# Shaping a minibinder to an S1 motif protein

The binder covers a patch of strands and loops on an S1 motif domain-containing protein from Methanococcus maripaludis. This surface mixes exposed leucines and aromatic rings with serines and charged side chains, and the 93-residue binder meets it mainly with helices 1 and 3. Every structure and binding outcome here is computed, not measured.

Target sequence: MNNAKFPAKLIEIESFRDDRGHLFEQFIIVEAETGEQFWIQDLLLYCDNEMKGKIIEIDFSVSQSFSGDNLVKQDNKEKKIVVKKMYSGNKYSLDYPTFYGEIVGRMDDPSELIVDVGSGTISVSINKKEVDNFLIGDYIKIRSSLVQF

Starting binder: MSEKDEILLDILNEVLRRAARAAFAVLRGRDPVATIRVRVDPEVVDSFSDDEKEELEDHIRRRAKRFLRKFLERYGVDPSPAVLRIIFEYERQ

The predicted pose of the binder on its target:
């Protein structure tokens, strides 16, 4: 399988329009099968209000940081998503998720990993110099920043 | 997250937004070649070595190319003929 497939419920859409009404930016909140909610930047401008409350299948990506320190191999062989609230009392105060999972494949570009996080698969973009360091079957932990669709 | 990581993410987000707009032009059959010019303020990347600038550019090119391909595939367009060119400009004009 060459693409990630992550089923999630579309919870909220935040759309931004210019002076002429043209949609130029969109963010969504999704809910994983296991209940975690997090923001995704909808770069494709794919989602609309008719999709709210429905399960959609997403191929989104998470990137290794320039320093690489947000991505490590894990010993515990866990598949899960961990999200902490940044601030209490507000549904939009969601921390960036940390993904725990197993590398199950690569895309055509060997620096693009497919990672099984338990509730689906995600794409993880690693730095080019790291390609030989992360192998299929490895378990990883990646703390995301902005998640992008 | 380091300052260099923040700079990378800022540039990447701008490139991806512009890649999305370029992808709409490809969808309309106007031009299979999308060219994005990115002006990078040299003061922003002052502390980057030449190797670090190359790594930044490679990362952005890989992510933008993957994005364009996925965008076109989502709309049912064969991405094979599409070419993404990104030109980084580090000098003020």
């Amino acid at each position: 399988m060459n693409n990630a497939k992550f089923p999630a419920k579309l919870i909220e859409i935040e759309s931004f329009r210019d002076d002429r009404g043209h949609l130029f930016e969109q963010f969504i909140i999704v809910e994983a099968e296991t209940g975690e909610q997090f923001w995704i930047q909808d770069l494709l401008l794919y989602c609309d209000n008719e999709m709210k409350g429905k399960i959609i299948e997403i191929d989104f990506s998470v990137s290794q940081s320039f320093s690489g320190d947000n991505l490590v191999k894990q010993d515990n062989k866990e598949k899960k998503i961990v999200v902490k609230k940044m601030y209490s009392g507000n549904k939009y105060s969601l921390d960036y998720p940390t993904f725990y999972g197993e590398i199950v494949g690569r895309m055509d570009d060997p620096s693009e990993l497919i990672v099984d996080v338990g509730s689906g698969t995600i794409s993880v973009s690693i730095n080019k110099k790291e390609v030989d360091n992360f192998l299929i079957g490895d378990y990883i932990k990646i703390r995301s920043s902005l998640v992008q669709f | 997250m380091s300052e260099k990581d923040e700079i990378l993410l800022d540039i990447l987000n701008e490139v991806l937004r512009r890649a999305a707009r370029a992808a709409f032009a490809v969808l309309r059959g106007r031009d299979p070649v999308a060219t994005i010019r990115v002006r990078v303020d040299p003061e922003v990347v002052d502390s980057f070595s030449d190797d670090e600038k190359e790594e930044l550019e490679d990362h952005i090119r890989r992510r933008a190319k993957r994005f364009l391909r996925k965008f076109l595939e989502r709309y049912g367009v064969d991405p094979s003929p599409a070419v993404l060119r990104i030109i980084f400009e580090y000098e003020r004009q």

Each mutant is compared with the parent, the best design so far. Changes always refer to binder positions.

## 1. Mutant F48W

Does F48W hold the target more tightly?

Prediction: Seemingly not; its grip stays similar. In a binder loop, Phe48 rests against target Phe66, and Trp does the same. The larger ring finds no new partner, so the parent stays.

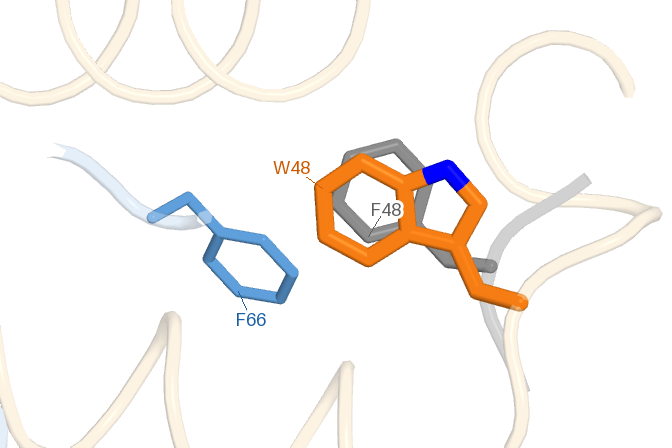
F48W beside target Phe66, with the old side chain gray, the new one orange and target residues blue. Here and below, any dashes link polar atoms that lie close in one sampled model; the text counts only contacts that most of the models share.

## 2. Mutant L12Y+H59K+F67Y

Which binds more strongly, L12Y+H59K+F67Y or the parent?

Prediction: The mutant appears stronger. On helix 3, His59 only grazes target Ser63, whereas the longer Lys hydrogen-bonds to target Asn127 and the Gln64 backbone. Tyr67 keeps Phe's packing on target Leu44 and adds Leu43. On helix 1, Tyr12, like Leu, makes only glancing contact. The credit cannot be divided, and all three changes carry forward.

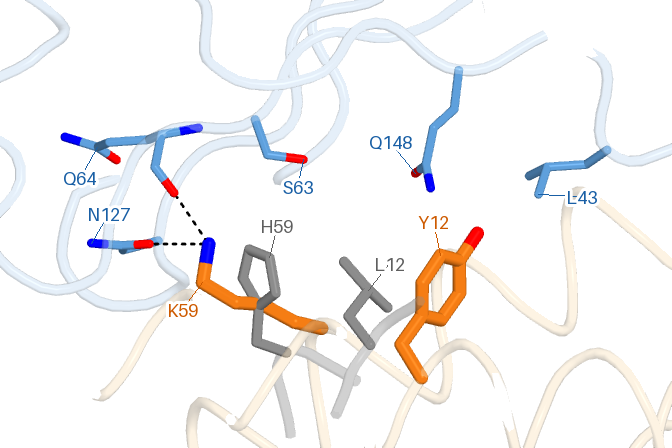
H59K and L12Y near target Leu43, Ser63, Gln64, Asn127 and Gln148.

## 3. Mutant R74F

Would R74F be a step backward?

Prediction: No, more like standing still. Arg74 on helix 3 lies against target Tyr46, as does Phe, suggesting that this contact needs no charge. The parent stays.

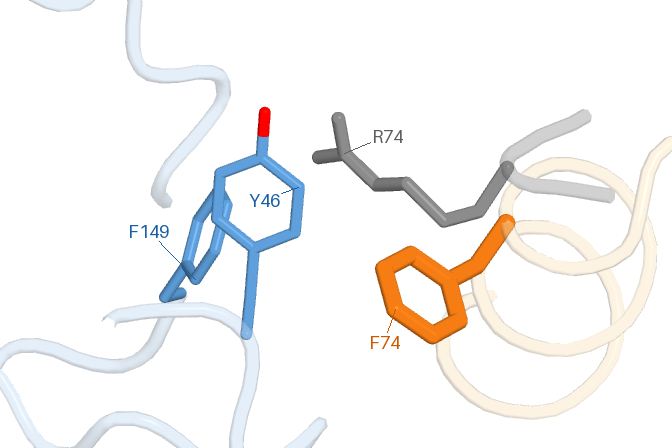
R74F with target Tyr46 and Phe149.

## 4. Mutant R66K

Is R66K likely to gain or lose affinity?

Prediction: Likely to lose it. On helix 3, Lys retains Arg66's salt bridge to target Asp59 and hydrogen bond to Ser123, but trades a bond to the Asp59 backbone for packing. These small differences do not clearly explain the drop. The parent stays.

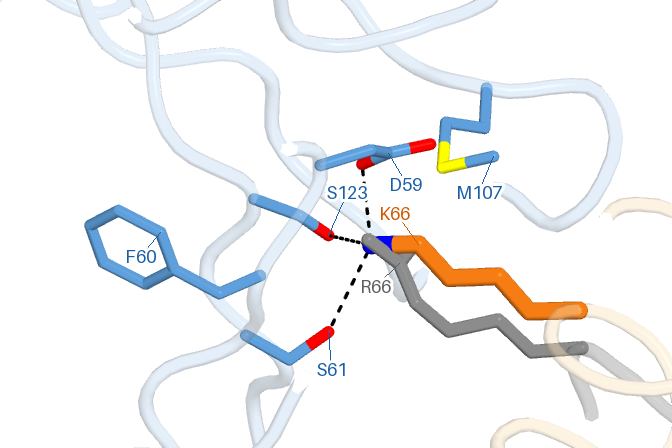
R66K with target Asp59, Ser61, Met107 and Ser123.

## 5. Mutant R62Q+R69W+K70D

Does R62Q+R69W+K70D weaken or strengthen binding?

Prediction: It weakens binding greatly, leaving no reliable docked arrangement. In the parent's helix 3, Arg62 pairs with target Asp109 and Glu112, while Arg69 and Lys70 pair with target Asp59. Removing these positive charges and adding a negative one probably spoils the match to the acidic surface, though no single change can be blamed. The parent stays.

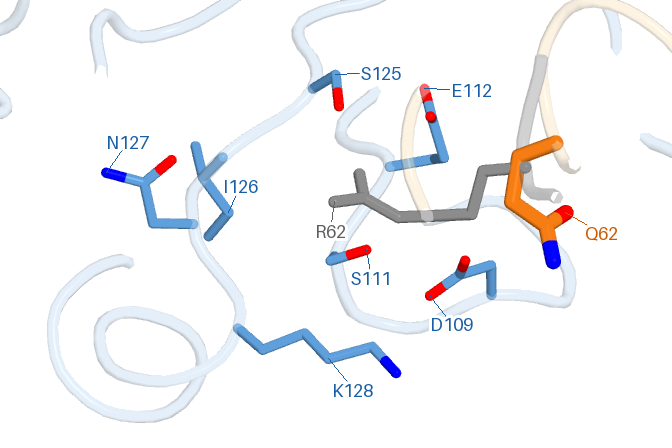
R62Q with target Asp109, Ser111, Glu112 and Ile126.

## 6. Mutant R66I

True or false: R66I strengthens binding?

Prediction: True, binding improves greatly. Ile gives up Arg66's links to target Asp59 and Ser123 and instead nestles against target Met107 and Glu112. Binder Glu55 and Asp58 also settle against target Lys128. A compact hydrophobic side chain apparently suits this spot better than either long cation, despite the lost salt bridge. R66I carries forward.

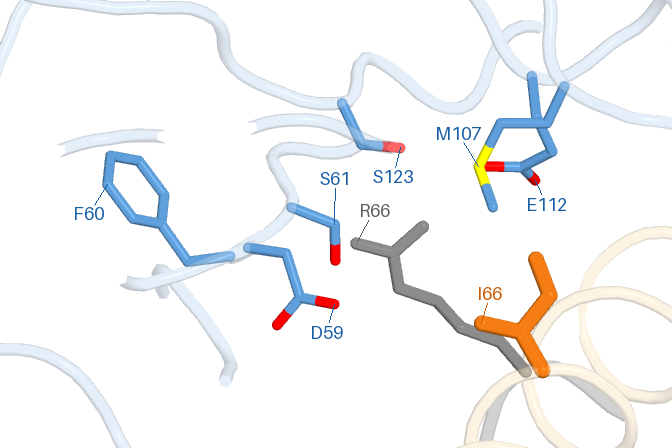
R66I with target Asp59, Met107, Glu112 and Ser123.

## 7. Mutant D5G

Does D5G tighten the binder's hold?

Prediction: Seemingly not; its grip loosens sharply. Asp5 on helix 1 touches target Phe66 and hydrogen-bonds to the side chain and backbone of Ser67. Gly makes no lasting contact. Those bonds seem to outweigh any repulsion from nearby target Asp69, and Gly may also destabilize the helix. The parent stays.

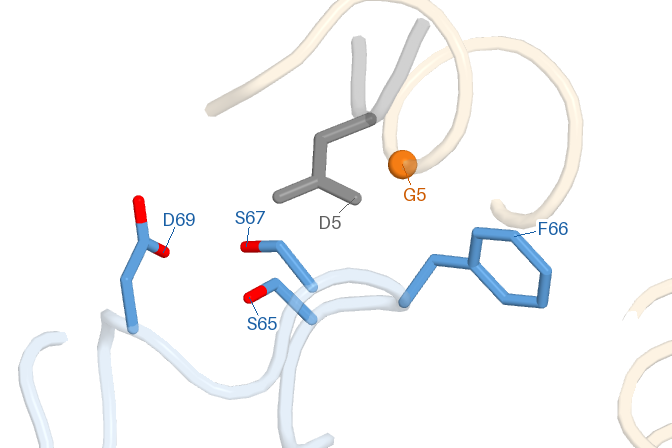
D5G with target Phe66, Ser67 and Asp69.

## 8. Mutant K59Y

Which binds more strongly, K59Y or the parent?

Prediction: The parent, by a wide margin, so it stays. Tyr keeps Lys59's bond to the target Gln64 backbone but loses Ser63 and Asn127. Binder Glu55 also lets go of target Asn127 and Lys128. A rigid, neutral ring seems poorly suited to bridging these polar groups.

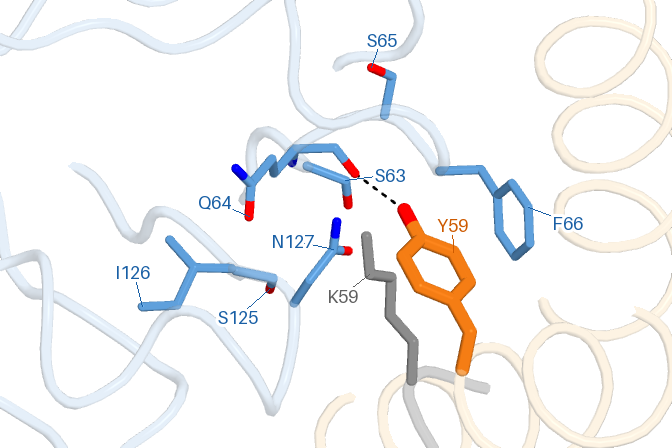
K59Y with target Ser63, Gln64 and Asn127.

## 9. Mutant D5Y

Would D5Y set the binder back?

Prediction: Yes, binding worsens severely. Tyr lies against target Ser63 and Ser145, abandoning Asp5's contacts with Phe66 and Ser67. As with Gly, the Ser67 hydrogen bonds vanish, which suggests that a small acceptor matters more here than bulk. The parent stays.

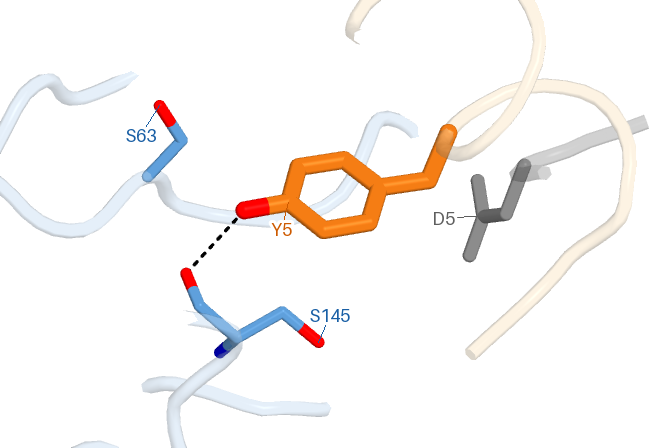
D5Y near target Ser63 and Ser145, with the old binder laid onto the new pose.

## 10. Mutant R62E

Should R62E gain or lose affinity?

Prediction: It likely loses a great deal, and no dependable pose emerges. Arg62 lies along target Asp109 and Ser111, forms a salt bridge with Glu112 and donates a hydrogen bond to the Ile126 backbone. Glu cannot donate that bond and is probably repelled by the neighboring acids. The parent stays.

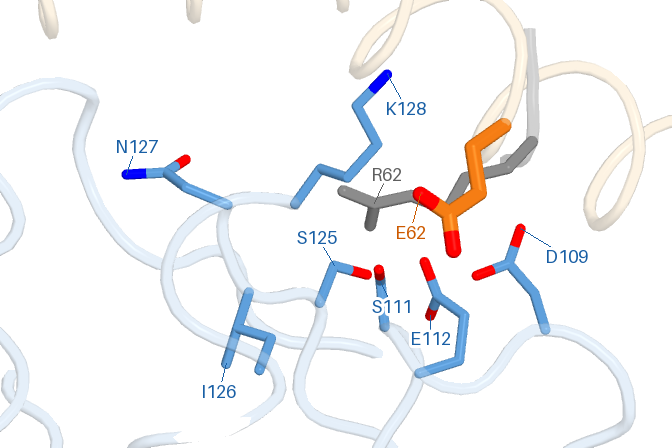
R62E laid onto the parent's pose, with target Asp109, Ser111, Glu112 and Ile126.

## 11. Mutant E52R

Does E52R weaken or strengthen binding?

Prediction: Neither; it is steady. Glu52 on helix 3 leans on target Phe66, while Arg just brushes Phe66 and Ser67. Tolerance of a charge reversal suggests a peripheral position. The parent stays.

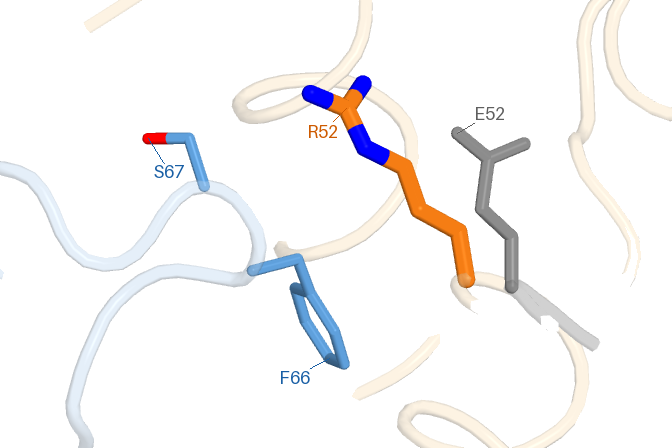
E52R with target Phe66 and Ser67.

## 12. Mutant Y12H

True or false: Y12H strengthens binding?

Prediction: False; binding gets weaker. In this parent, Tyr12 sits against target Ser63, but His only skims target Gln148. The smaller ring probably fills the gap less well. The parent stays.

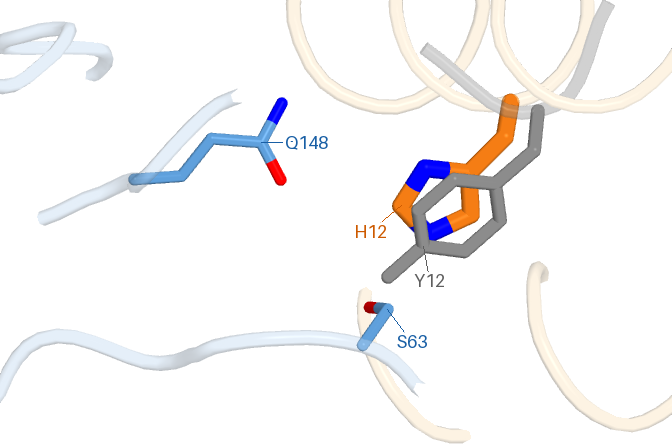
Y12H with target Ser63 and Gln148.

## 13. Mutant N13F+E52D+I66R

Does N13F+E52D+I66R grip the target more firmly?

Prediction: Seemingly not; its hold is much looser. On helix 1, Phe13 loses Asn's hydrogen bond to target Gln148 and most of its contact with Leu146. Asp52 still meets target Phe66. Arg66 regains target Asp59 but gives up packing on Met107 and Glu112. Mutant 6 suggests that this reversal contributes, though the other changes may too. The parent stays.

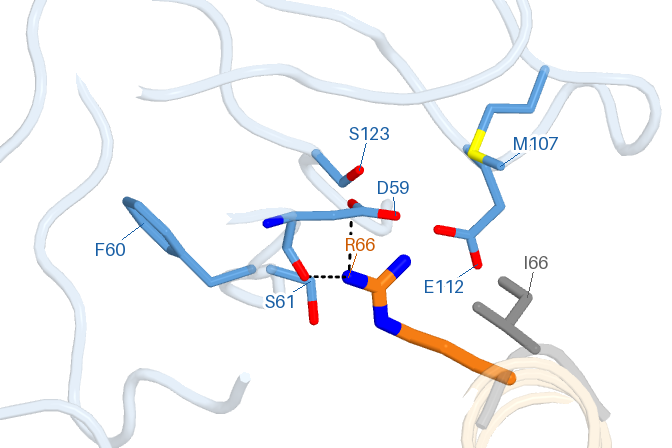
I66R with target Asp59, Ser61, Met107 and Glu112.

## 14. Mutant E55Q+R62H+R74S

Which binds more strongly, E55Q+R62H+R74S or the parent?

Prediction: The parent, by far, so it stays; the mutant has no convincing placement. All three changes fall on helix 3, where Glu55 contacts target Phe66, Asn127 and Lys128, Arg62 pairs with target Glu112, and Arg74 reaches target Leu44 and Tyr46. Shorter, mostly neutral His is probably a poor substitute for Arg62, but its effect is not isolated.

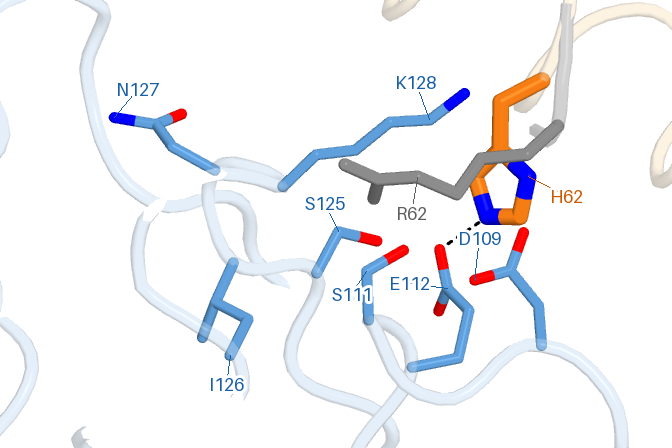
R62H with target Asp109, Ser111, Glu112 and Ile126.

## 15. Mutant E52F+K59Y+R62T

Would E52F+K59Y+R62T be a step backward?

Prediction: Yes, a large one, with no trustworthy pose. The changes replace Glu52 beside target Phe66, Lys59 between target Gln64 and Asn127, and Arg62 at target Glu112. K59Y is already unfavorable alone, and Thr lacks Arg's reach and charge, so both may contribute. The parent stays.

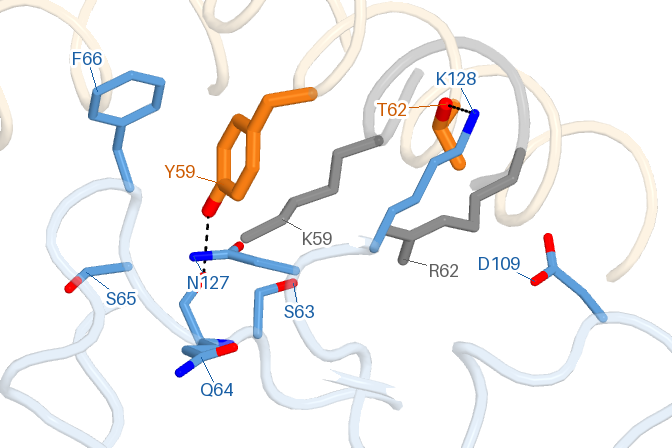
K59Y and R62T with target Gln64, Phe66, Asp109 and Asn127.

## 16. Mutant E52D+K59Q+R74N

Is E52D+K59Q+R74N likely to gain or lose affinity?

Prediction: Likely to lose much of it. Gln59 keeps target Asn127 but misses Ser63 and Gln64. Asp52 scarcely reaches target Phe66, and Asn74 retains target Tyr46 without Arg's bond to the Leu44 backbone. Binder Glu55 and Asp58 also release target Lys128, echoing Glu55's loss in K59Y. Position 59 is therefore a plausible but unproven cause. The parent stays.

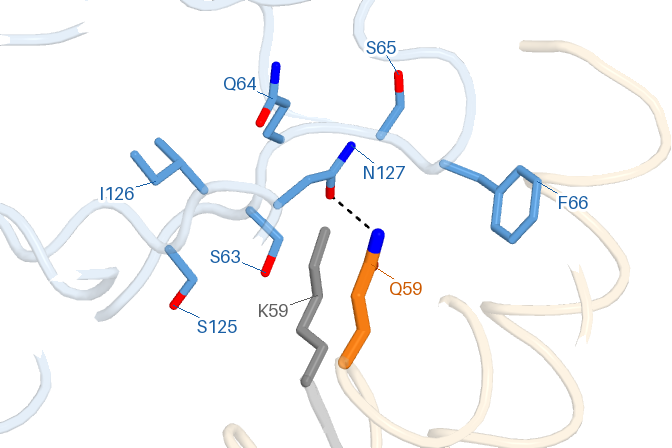
K59Q with target Ser63, Gln64 and Asn127.

## 17. Mutant A20F

Does A20F weaken or strengthen binding?

Prediction: It weakens binding. Ala20 on helix 1 fits against target Leu43, whereas Phe loses that contact and only grazes Leu44. The ring may be too large for the space. The parent stays.

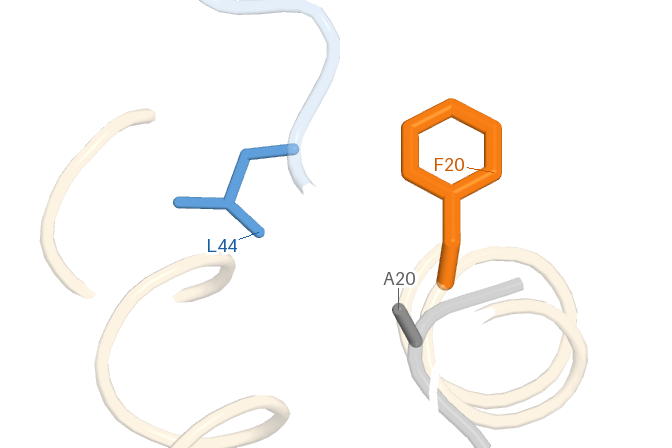
A20F near target Leu44, with the old binder laid onto the new pose.

## 18. Mutant K59R

True or false: K59R strengthens binding?

Prediction: True, binding improves. Arg loses Lys59's bond to target Ser63 but still bridges the Gln64 backbone and Asn127, and adds packing on Phe66 and Ser125. Its flat guanidinium group plausibly offers extra surface while preserving charge and hydrogen bonding. Helix 1 also gains contacts with target Gln41, Leu45 and Leu146. K59R carries forward.

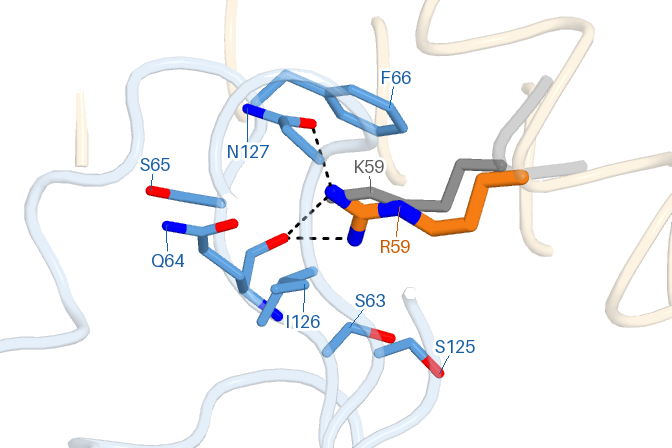
K59R with target Gln64, Phe66, Ser125 and Asn127.

## What this target wants

The best design carries L12Y+H59R+R66I+F67Y relative to the start. It is predicted to bind far better, with a confidently modelled interface.

Final binder: MSEKDEILLDIYNEVLRRAARAAFAVLRGRDPVATIRVRVDPEVVDSFSDDEKEELEDRIRRRAKIYLRKFLERYGVDPSPAVLRIIFEYERQ

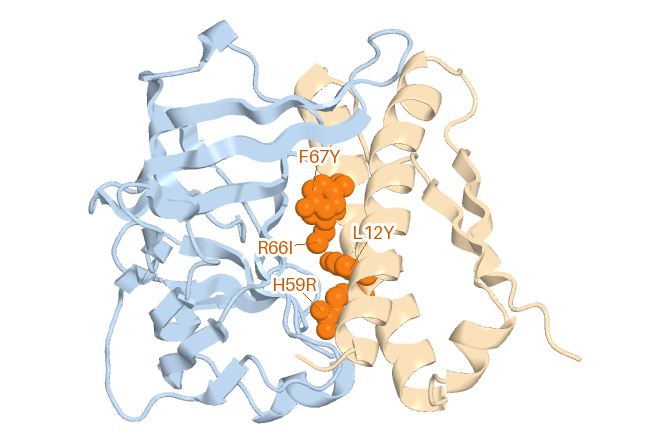
The final complex, with the target pale blue, the binder pale orange and side chains that differ from the start as orange spheres.

On binder helix 3, the predictions favor a long, positive hydrogen-bond donor at 59, preferably Arg, spanning target Gln64 and Asn127. They favor Arg62 against the acidic patch around target Glu112, and hydrophobic Ile66 against target Met107. Binder Tyr67 and Phe71 cover target Leu44, and Lys70 pairs with target Asp59, although their individual contributions are untested.

On helix 1, they favor Asp5 for hydrogen bonding to target Ser67, Tyr over His at 12 beside target Phe66 and Leu146, and a small residue at 20. Binder positions 48, 52 and 74 tolerate the single changes tried, without predicted gain.

The predictions argue against an acid at binder position 62, long cations at 66, Tyr at 59, Gly or Tyr at 5, and Phe at 20.